The starting design was a helical minibinder of 72 residues, modelled against Staphylococcal accessory regulator Z from Fusobacterium, in a sequence that may cover just one domain of that protein. All structures here were computed, and each verdict came from a predicted interface score rather than a measured affinity.

Target sequence: MEVIKIDLLGYNLCVTAKKFSQLLTEKFKEYDITPEQWVIVRILFESDIQLSQKELAIKSQKDQNTVTAIIDKLEKKGYVERVKSNEDKRIFNIILKEKIKKNIKTLYEIDENLTKEICKNLTQVEVDNLEKSLKSLSNEIDIKLKTLREI

Starting binder sequence: MSEEGKEFLELLYRLAKRSILDGALKALEERGYSKEEIYRRLRKALGLEPNASERRVRFWAKVYIYEEERKE

Structure prediction before any mutation:
Amino acid sequence: MEVIKIDLLGYNLCVTAKKFSQLLTEKFKEYDITPEQWVIVRILFESDIQLSQKELAIKSQKDQNTVTAIIDKLEKKGYVERVKSNEDKRIFNIILKEKIKKNIKTLYEIDENLTKEICKNLTQVEVDNLEKSLKSLSNEIDIKLKTLREI
Amino acid sequence: MSEEGKEFLELLYRLAKRSILDGALKALEERGYSKEEIYRRLRKALGLEPNASERRVRFWAKVYIYEEERKE
């Protein structure tokens, strides 16, 4: 069994994510949207079905209070609206409005181009391995959080 | 975009019936296309890399459908 050796991996993970978010924030300023808001908009656009706030929390990997706050801001900007579900009228589904839909292609291209730029010194193998590793770390973190929070 | 790619995207649009991508994909499977062949054709028609993820392919397919709907 091989012992896993790390140095500043956890610190570097956090700092790198924060730097990328700052970079996206700068590029998204002229479109009046934050990276956190963009994640919700993208998920709504990609979905073939209408999604509730609970479903958005699951798909975005954010807690429900965070998603509620994001949706409140998106609604104020006229980017989404809350509509009662036909299946369960106690649930609101979140619908994208044209004001933001017209910019989704551009926002996706900005996000993708920035991601490609920060990866320009990595090989395809390195990128693929990084994505695999991030998924594995994310899953293990979810398990640890569940255990620590013992609901 | 190639003529074959344009024809495939036009078929996709007709099957999507107002931006319902899953319905169009199912209809293509009923017409005899395998899932692998559908994504291979979509990657080429949409100008994506050959190893583009299914998520990325679905995103750009939805963009295509949205833009075609606006022409109507």
């Amino acid at each position: 069994m091989e012992v896993i050796k790390i140095d500043l991996l956890g610190y570097n993970l956090c700092v790198t994510a924060k730097k990328f978010s700052q970079l996206l924030t700068e590029k998204f300023k002229e479109y009046d949207i934050t990276p956190e808001q963009w994640v919700i908009v993208r998920i709504l656009f990609e979905s073939d079905i209408q999604l509730s706030q609970k479903e958005l929390a699951i798909k975005s990997q954010k807690d429900q209070n965070t998603v509620t706050a994001i949706i409140d801001k998106l609604e104020k900007k006229g980017y989404v609206e809350r509509v009662k579900s036909n299946e369960d009228k106690r649930i609101f589904n979140i619908i994208l409005k044209e004001k933001i839909k017209k910019n989704i292609k551009t926002l996706y291209e900005i996000d993708e181009n920035l991601t490609k730029e920060i990866c320009k010194n990595l090989t395809q193998v390195e990128v693929d391995n990084l994505e695999k590793s991030l998924k594995s770390l994310s899953n293990e973190i979810d398990i640890k959080l569940k255990t620590l929070r013992e609901i | 975009m190639s003529e074959e790619g344009k024809e495939f995207l036009e078929l996709l649009y007709r099957l999507a019936k107002r931006s319902i991508l899953d319905g169009a994909l199912k209809a293509l499977e009923e017409r005899g296309y395998s899932k692998e062949e559908i994504y291979r054709r979509l990657r080429k028609a949409l100008g994506l890399e050959p190893n583009a993820s299914e998520r990325r392919v679905r995103f750009w397919a939805k963009v295509y459908i949205y833009e075609e709907e606006r022409k109507e």

The binder sat mainly on its fourth helix. Its Phe59, Trp60 and Val63 covered a patch that included target Phe45, Ile104, Lys105 and Tyr108. Around them, binder Arg55 paired with target Glu46, Arg56 with Glu112, Arg58 and Lys62 with Asp48, and Glu67 with Lys105. Binder Tyr66 hydrogen-bonded to target Glu98, and Asp22, on the second helix, rested against target Asp48.

The first candidate was Ile20→Lys/Val63→Phe/Arg70→Gln. On the fourth helix, Val63 had touched target Phe45 and Lys105, while neither Arg70 nor the loop residue Ile20 had a lasting contact. The modelled interface improved, and all three mutations were carried forward as the running best. Lys20 hydrogen-bonded to the backbone of target Asp48, Phe63 met valine's partners with a larger surface, and Gln70 grazed target Glu98. Fuller packing or the new bond may have helped, but their effects were not separated.

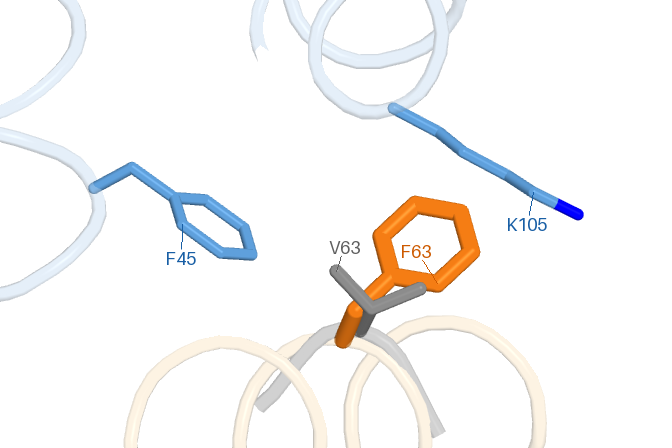
Val63→Phe beside target Phe45 and Lys105, with the old side chain in gray, the new one in orange and target residues in blue. Dashes in these pictures mark polar contacts in a single prediction; the discussion ignores those that don't recur across predictions.

Lys62→Thr replaced a fourth-helix lysine that lay against target Phe45 and Glu46, hydrogen-bonded to the backbones of Phe45 and Ser47, and formed a salt bridge with Asp48. This candidate scored below the running best. Threonine kept only the Phe45 contact, probably because the polar partners called for a long side chain with a positive tip.

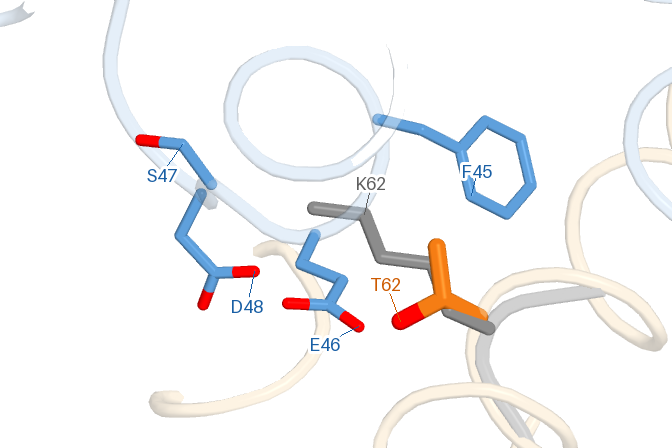
Lys62→Thr with target Phe45, Glu46, Ser47 and Asp48.

Gly23→Pro/Arg55→Ala/Lys62→Ala changed the same lysine, along with a second-helix glycine that brushed target Asp48 and the arginine paired with target Glu46. Computed binding went down sharply. Pro23 pressed against Asp48, but both alanines gave up their predecessors' polar bonds, and binder Lys20 lost its hydrogen bond. The stripped polar network was a plausible cause, although proline may also have strained the helix.

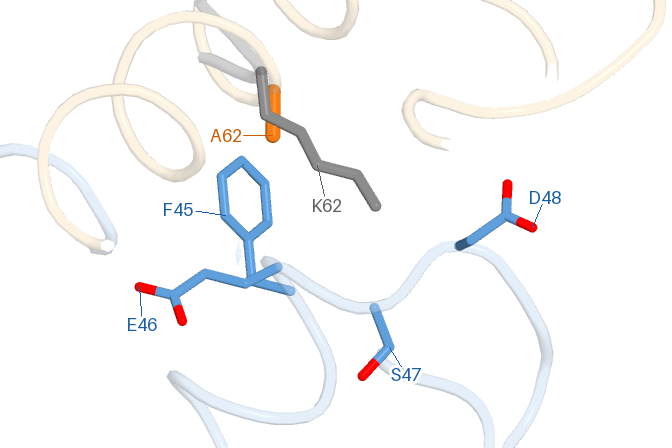
Lys62→Ala beside the target stretch from Phe45 to Asp48.

Phe59→Tyr added a hydroxyl to the ring that sat among target Phe45, Ile104 and Tyr108. The result was far inferior by the score. Tyrosine kept those neighbours and hydrogen-bonded to the Ile104 backbone, while binder Lys62 lost its bond to the Phe45 backbone. Fitting a polar group into this hydrophobic patch likely cost more than the new bond returned.

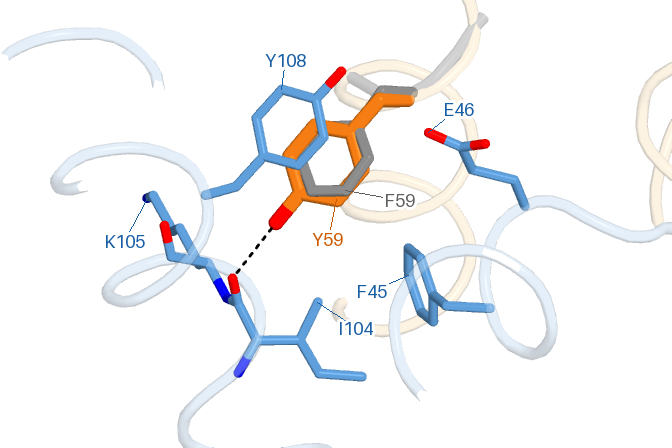
Phe59→Tyr among target residues including Phe45, Ile104 and Tyr108.

Lys17→Arg altered a first-helix residue with no persistent target contact. The score was essentially unchanged, and the mutation was not kept. Arginine found no partner either, as suited a conservative swap away from the interface.

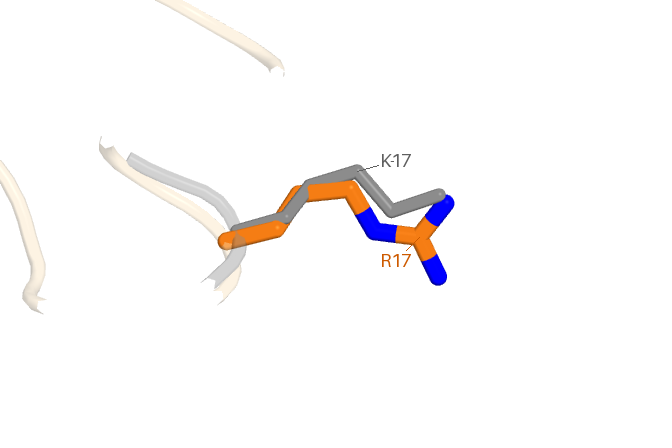
Lys17→Arg, with no target residue near enough to be drawn.

Tyr66→Glu removed a fourth-helix ring that leaned on target Phe45 and Lys101 and hydrogen-bonded to Glu98. The modelled interface deteriorated badly. Only the Phe45 contact survived. Glutamate offered less packing surface and put a negative charge where an acidic target residue had accepted a hydrogen bond, and both changes probably mattered.

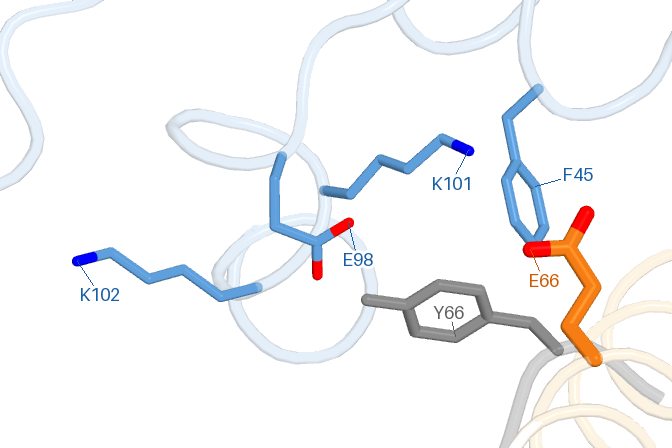
Tyr66→Glu with target Phe45, Glu98, Lys101 and Lys102.

Gly23→Lys placed a positive side chain where glycine had only skimmed target Asp48. Computed binding went down. The lysine formed no salt bridge, binder Lys20 stopped packing against Asp48, and binder Lys62 lost its bond to the target Phe45 backbone. The extra bulk seemed to disturb neighbouring contacts without supplying a useful one.

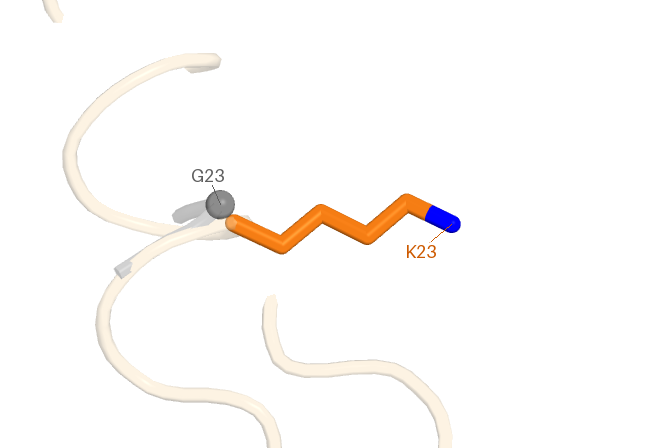
Gly23→Lys, with no target residue within drawing distance.

Arg55→Ala/Trp60→Tyr/Tyr66→Asp spanned much of the fourth helix. Arg55 had paired with target Glu46, Trp60 had covered target Lys105, Tyr108 and Glu109, and Tyr66 had engaged target Phe45, Glu98 and Lys101. The candidate scored far below the running best. Tyr60 hydrogen-bonded to Glu109, but Ala55 and Asp66 made only glancing contacts. The damage resembled that from the earlier acid at position 66, though no single mutation could be blamed.

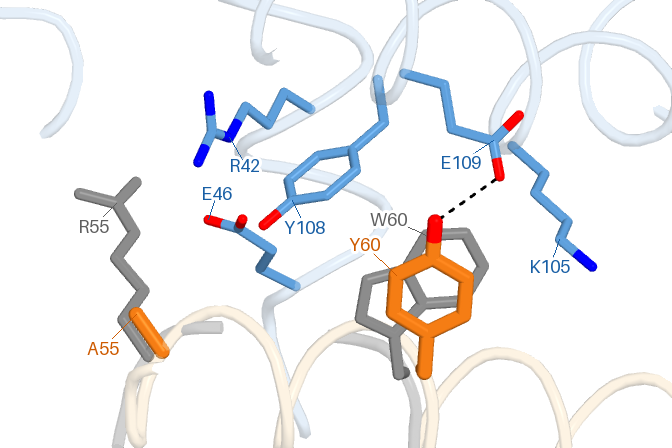
Trp60→Tyr and Arg55→Ala with target Arg42, Glu46, Lys105, Tyr108 and Glu109.

Gly23→Ala/Phe59→Ile/Lys62→Ser changed the glycine near target Asp48, the ring in the hydrophobic patch and the lysine bonded to target Phe45, Ser47 and Asp48. It was much inferior by the score. Ala23 still hardly reached Asp48, Ile59 touched target Glu46 and Tyr108 but left Phe45 and Ile104, and Ser62 made no polar bonds. New contacts from binder Phe63 and Glu67 apparently could not offset the losses.

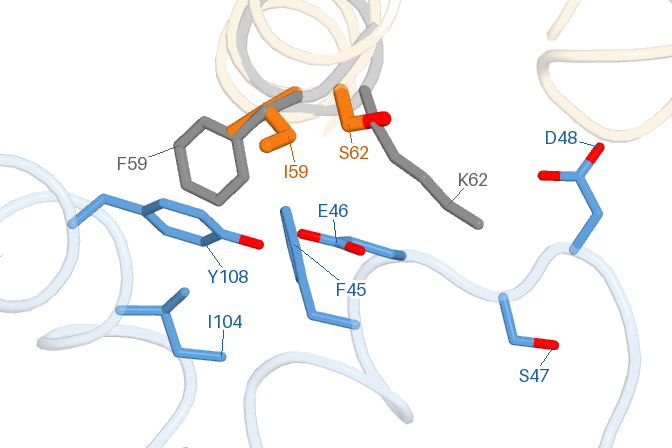
Phe59→Ile and Lys62→Ser with target Phae45 to Asp48, Ile104 and Tyr108.

Trp60→Lys exchanged the broad ring over target Lys105, Tyr108 and Glu109 for a flexible, charged chain. The mutation was predicted to hurt. Lysine retained Tyr108 and gained a salt bridge to target Glu112 but left the other two partners, suggesting that a ring's coverage was worth more here than another charge pair.

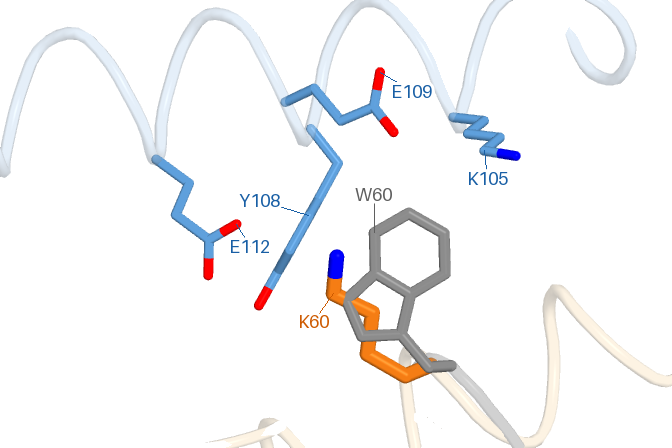
Trp60→Lys beside target Lys105, Tyr108, Glu109 and Glu112.

Asp22→Pro removed a negative charge close to target Asp48, at a residue whose backbone also hydrogen-bonded to that acid. Computed binding fell steeply. Proline still touched Asp48, but the bond was gone, as were binder Lys20's contacts with it and binder Lys62's packing against target Glu46. Proline has no amide hydrogen and restricts the backbone, which likely outweighed any relief of repulsion.

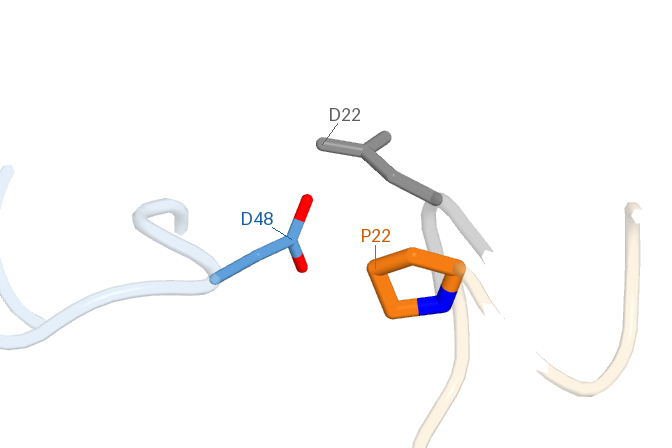
Asp22→Pro next to target Asp48.

Arg56→Ser shortened a fourth-helix residue that paired with target Glu112 while lying near the like-charged Lys116. The candidate scored about level with the running best, and arginine stayed. Serine hydrogen-bonded to Glu112, so that bond and reduced repulsion may have balanced the lost salt bridge.

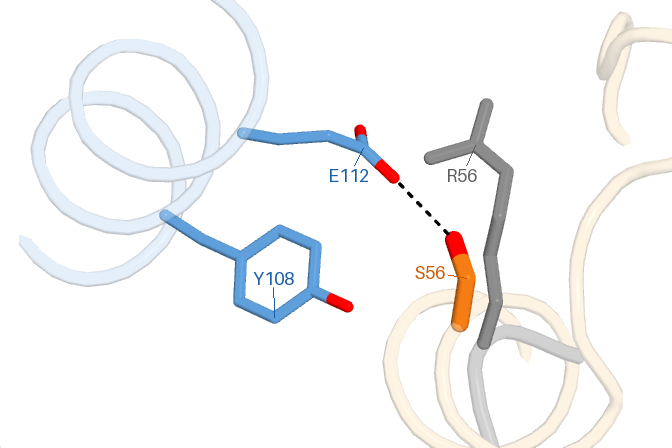
Arg56→Ser with target Tyr108 and Glu112.

Trp60→Tyr then came alone, again replacing the ring that covered target Lys105, Tyr108 and Glu109. It was superior by the score and became part of the running best. Tyrosine stayed against Lys105 and Tyr108 and hydrogen-bonded to Glu109, while binder Phe59 gained contact with Lys105 and binder Tyr66 left target Phe45. A ring with a polar tip seemed to suit this partly charged surface, a benefit that had been hidden in the earlier triple mutant.

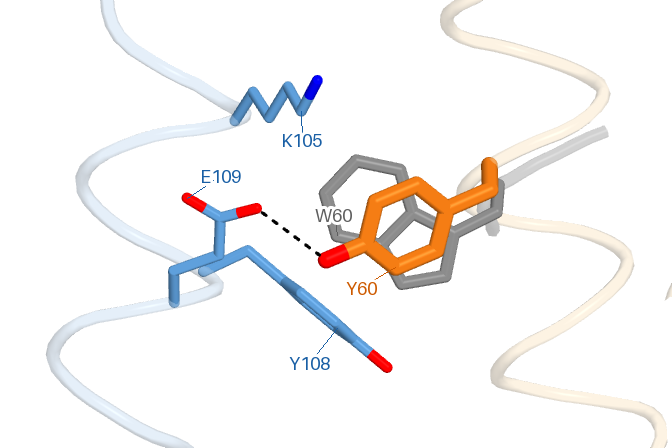
Trp60→Tyr beside target Lys105, Tyr108 and Glu109.

Tyr66→Phe deleted the hydroxyl from a residue that now lay against target Glu98 and Lys101 and still hydrogen-bonded to Glu98. The modelled interface deteriorated. Phenylalanine held on to Lys101 alone. Together with the larger loss from glutamate, this suggested that the hydroxyl and the ring each contributed.

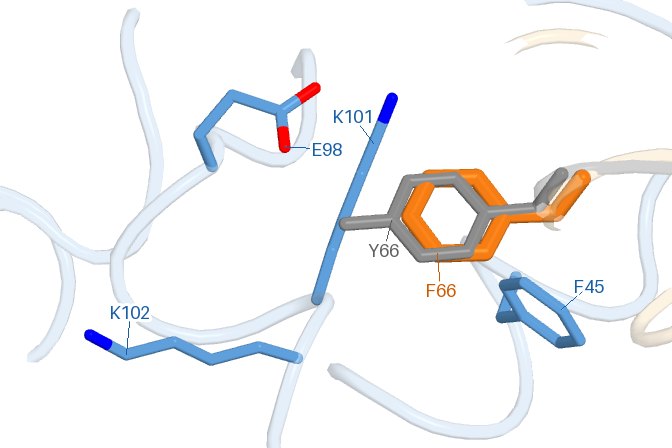
Tyr66→Phe with target Phe45, Glu98, Lys101 and Lys102.

Phe59→Met put a flexible, nonpolar chain in place of the ring touching target Phe45, Ile104, Lys105 and Tyr108. Computed binding went up, and the mutation joined the running best. Met59 contacted target Phe45, Glu46 and Tyr108, while binder Phe63 extended its reach to Ile104 and Tyr108. Methionine may have made room for that neighbouring ring. Phe63 had gained the same contacts in the Ile59 candidate, but that design had lost Lys62 and the contact between position 59 and Phe45.

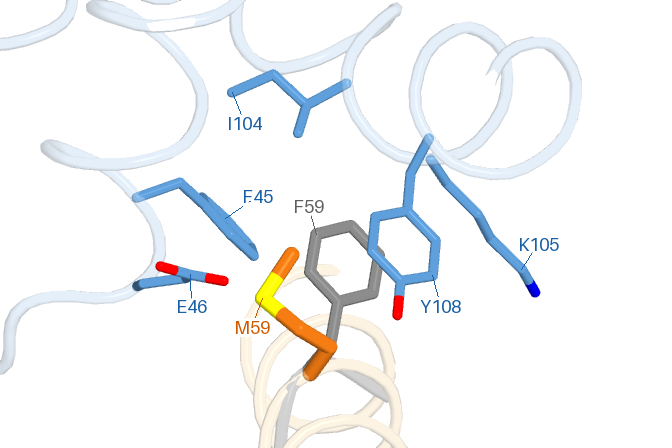
Phe59→Met among target Phe45, Glu46, Ile104, Lys105 and Tyr108.

Lys20→Gln/Arg56→Leu/Lys62→Glu replaced three positive residues, with Lys20 touching target Asp48, Arg56 paired with target Glu112, and Lys62 bonded to Asp48 and the nearby backbone. The candidate scored far below the running best. It could not be placed reliably on the target, so no new contacts could explain the result. Losing positive charge and adding an acid opposite acidic target residues was a reasonable suspect.

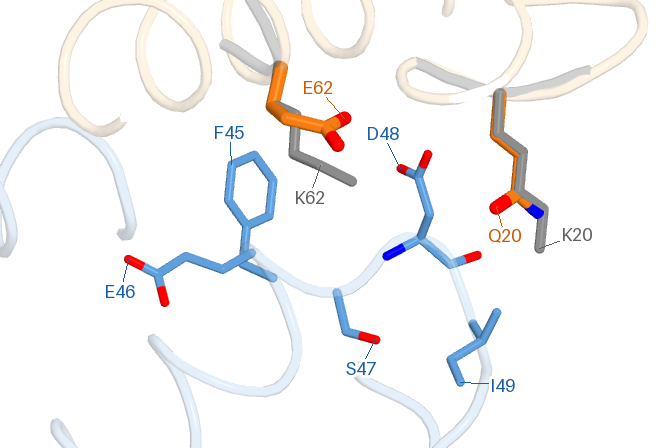
Lys62→Glu and Lys20→Gln, overlaid on the earlier design's pose, with target Phe45 through Ile49.

Leu21→Phe/Lys62→Glu/Glu67→Asp combined the same charge reversal with mutations at second-helix Leu21, whose backbone bonded to target Asp48, and fourth-helix Glu67, which paired with target Lys105. The modelled interface deteriorated greatly. Phe21 lost the backbone bond, Asp67 had no stable partner, and Glu62 kept target Phe45 but faced Asp48 with a like charge. Binder Arg58 picked up bonds to Asp48 and the target Glu46 backbone, apparently too little to compensate.

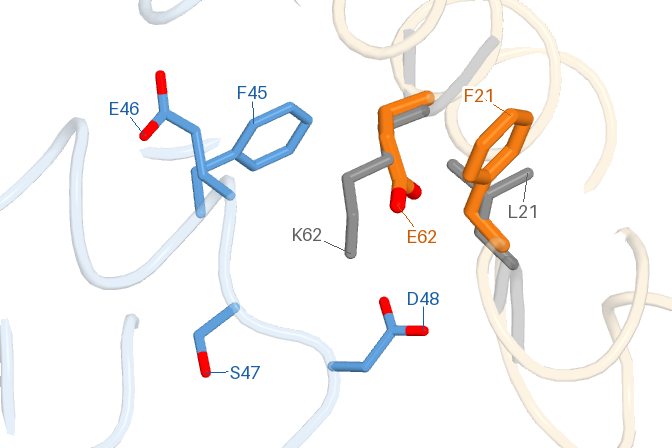
Lys62→Glu and Leu21→Phe with target Phe45, Glu46, Ser47 and Asp48.

The best design overall carried Ile20→Lys/Phe59→Met/Trp60→Tyr/Val63→Phe/Arg70→Gln. It scored far above the start, and its interface was predicted with confidence.

Final binder sequence: MSEEGKEFLELLYRLAKRSKLDGALKALEERGYSKEEIYRRLRKALGLEPNASERRVRMYAKFYIYEEEQKE

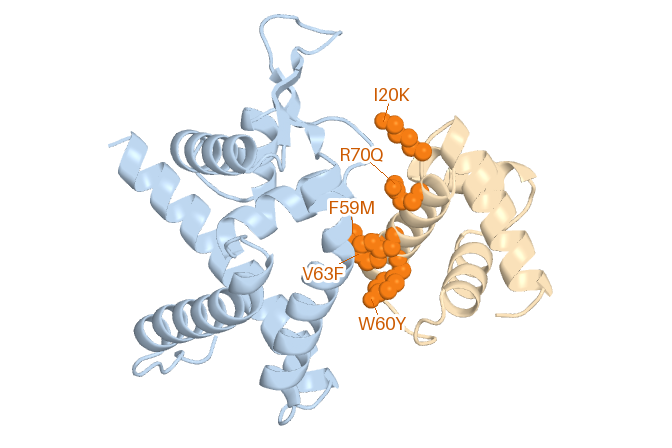
The whole final complex, with the target in pale blue, the binder in pale orange and side chains that differ from the start as orange spheres.

The predictions favored nonpolar cover for target Phe45, Ile104 and Tyr108, best supplied by binder Met59 beside Phe63, although Phe63 was never tested alone. At the rim they favored tyrosines at binder positions 60 and 66, each laying its ring against a target lysine and offering its hydroxyl to a glutamate. Around target Asp48 they favored the long, positive Lys62 and an intact hydrogen-bonding backbone at binder positions 21 and 22. Binder positions 17 and 56 tolerated the single mutations tried.

The predictions disfavored tyrosine at binder position 59, proline at 22, lysine at 23 or 60, and phenylalanine or an acid at 66. Every candidate that replaced Lys62 also scored lower, though only threonine was tested in isolation. An added hydrogen bond or salt bridge was not in itself expected to help when it came at the expense of the existing packing or the network around target Asp48.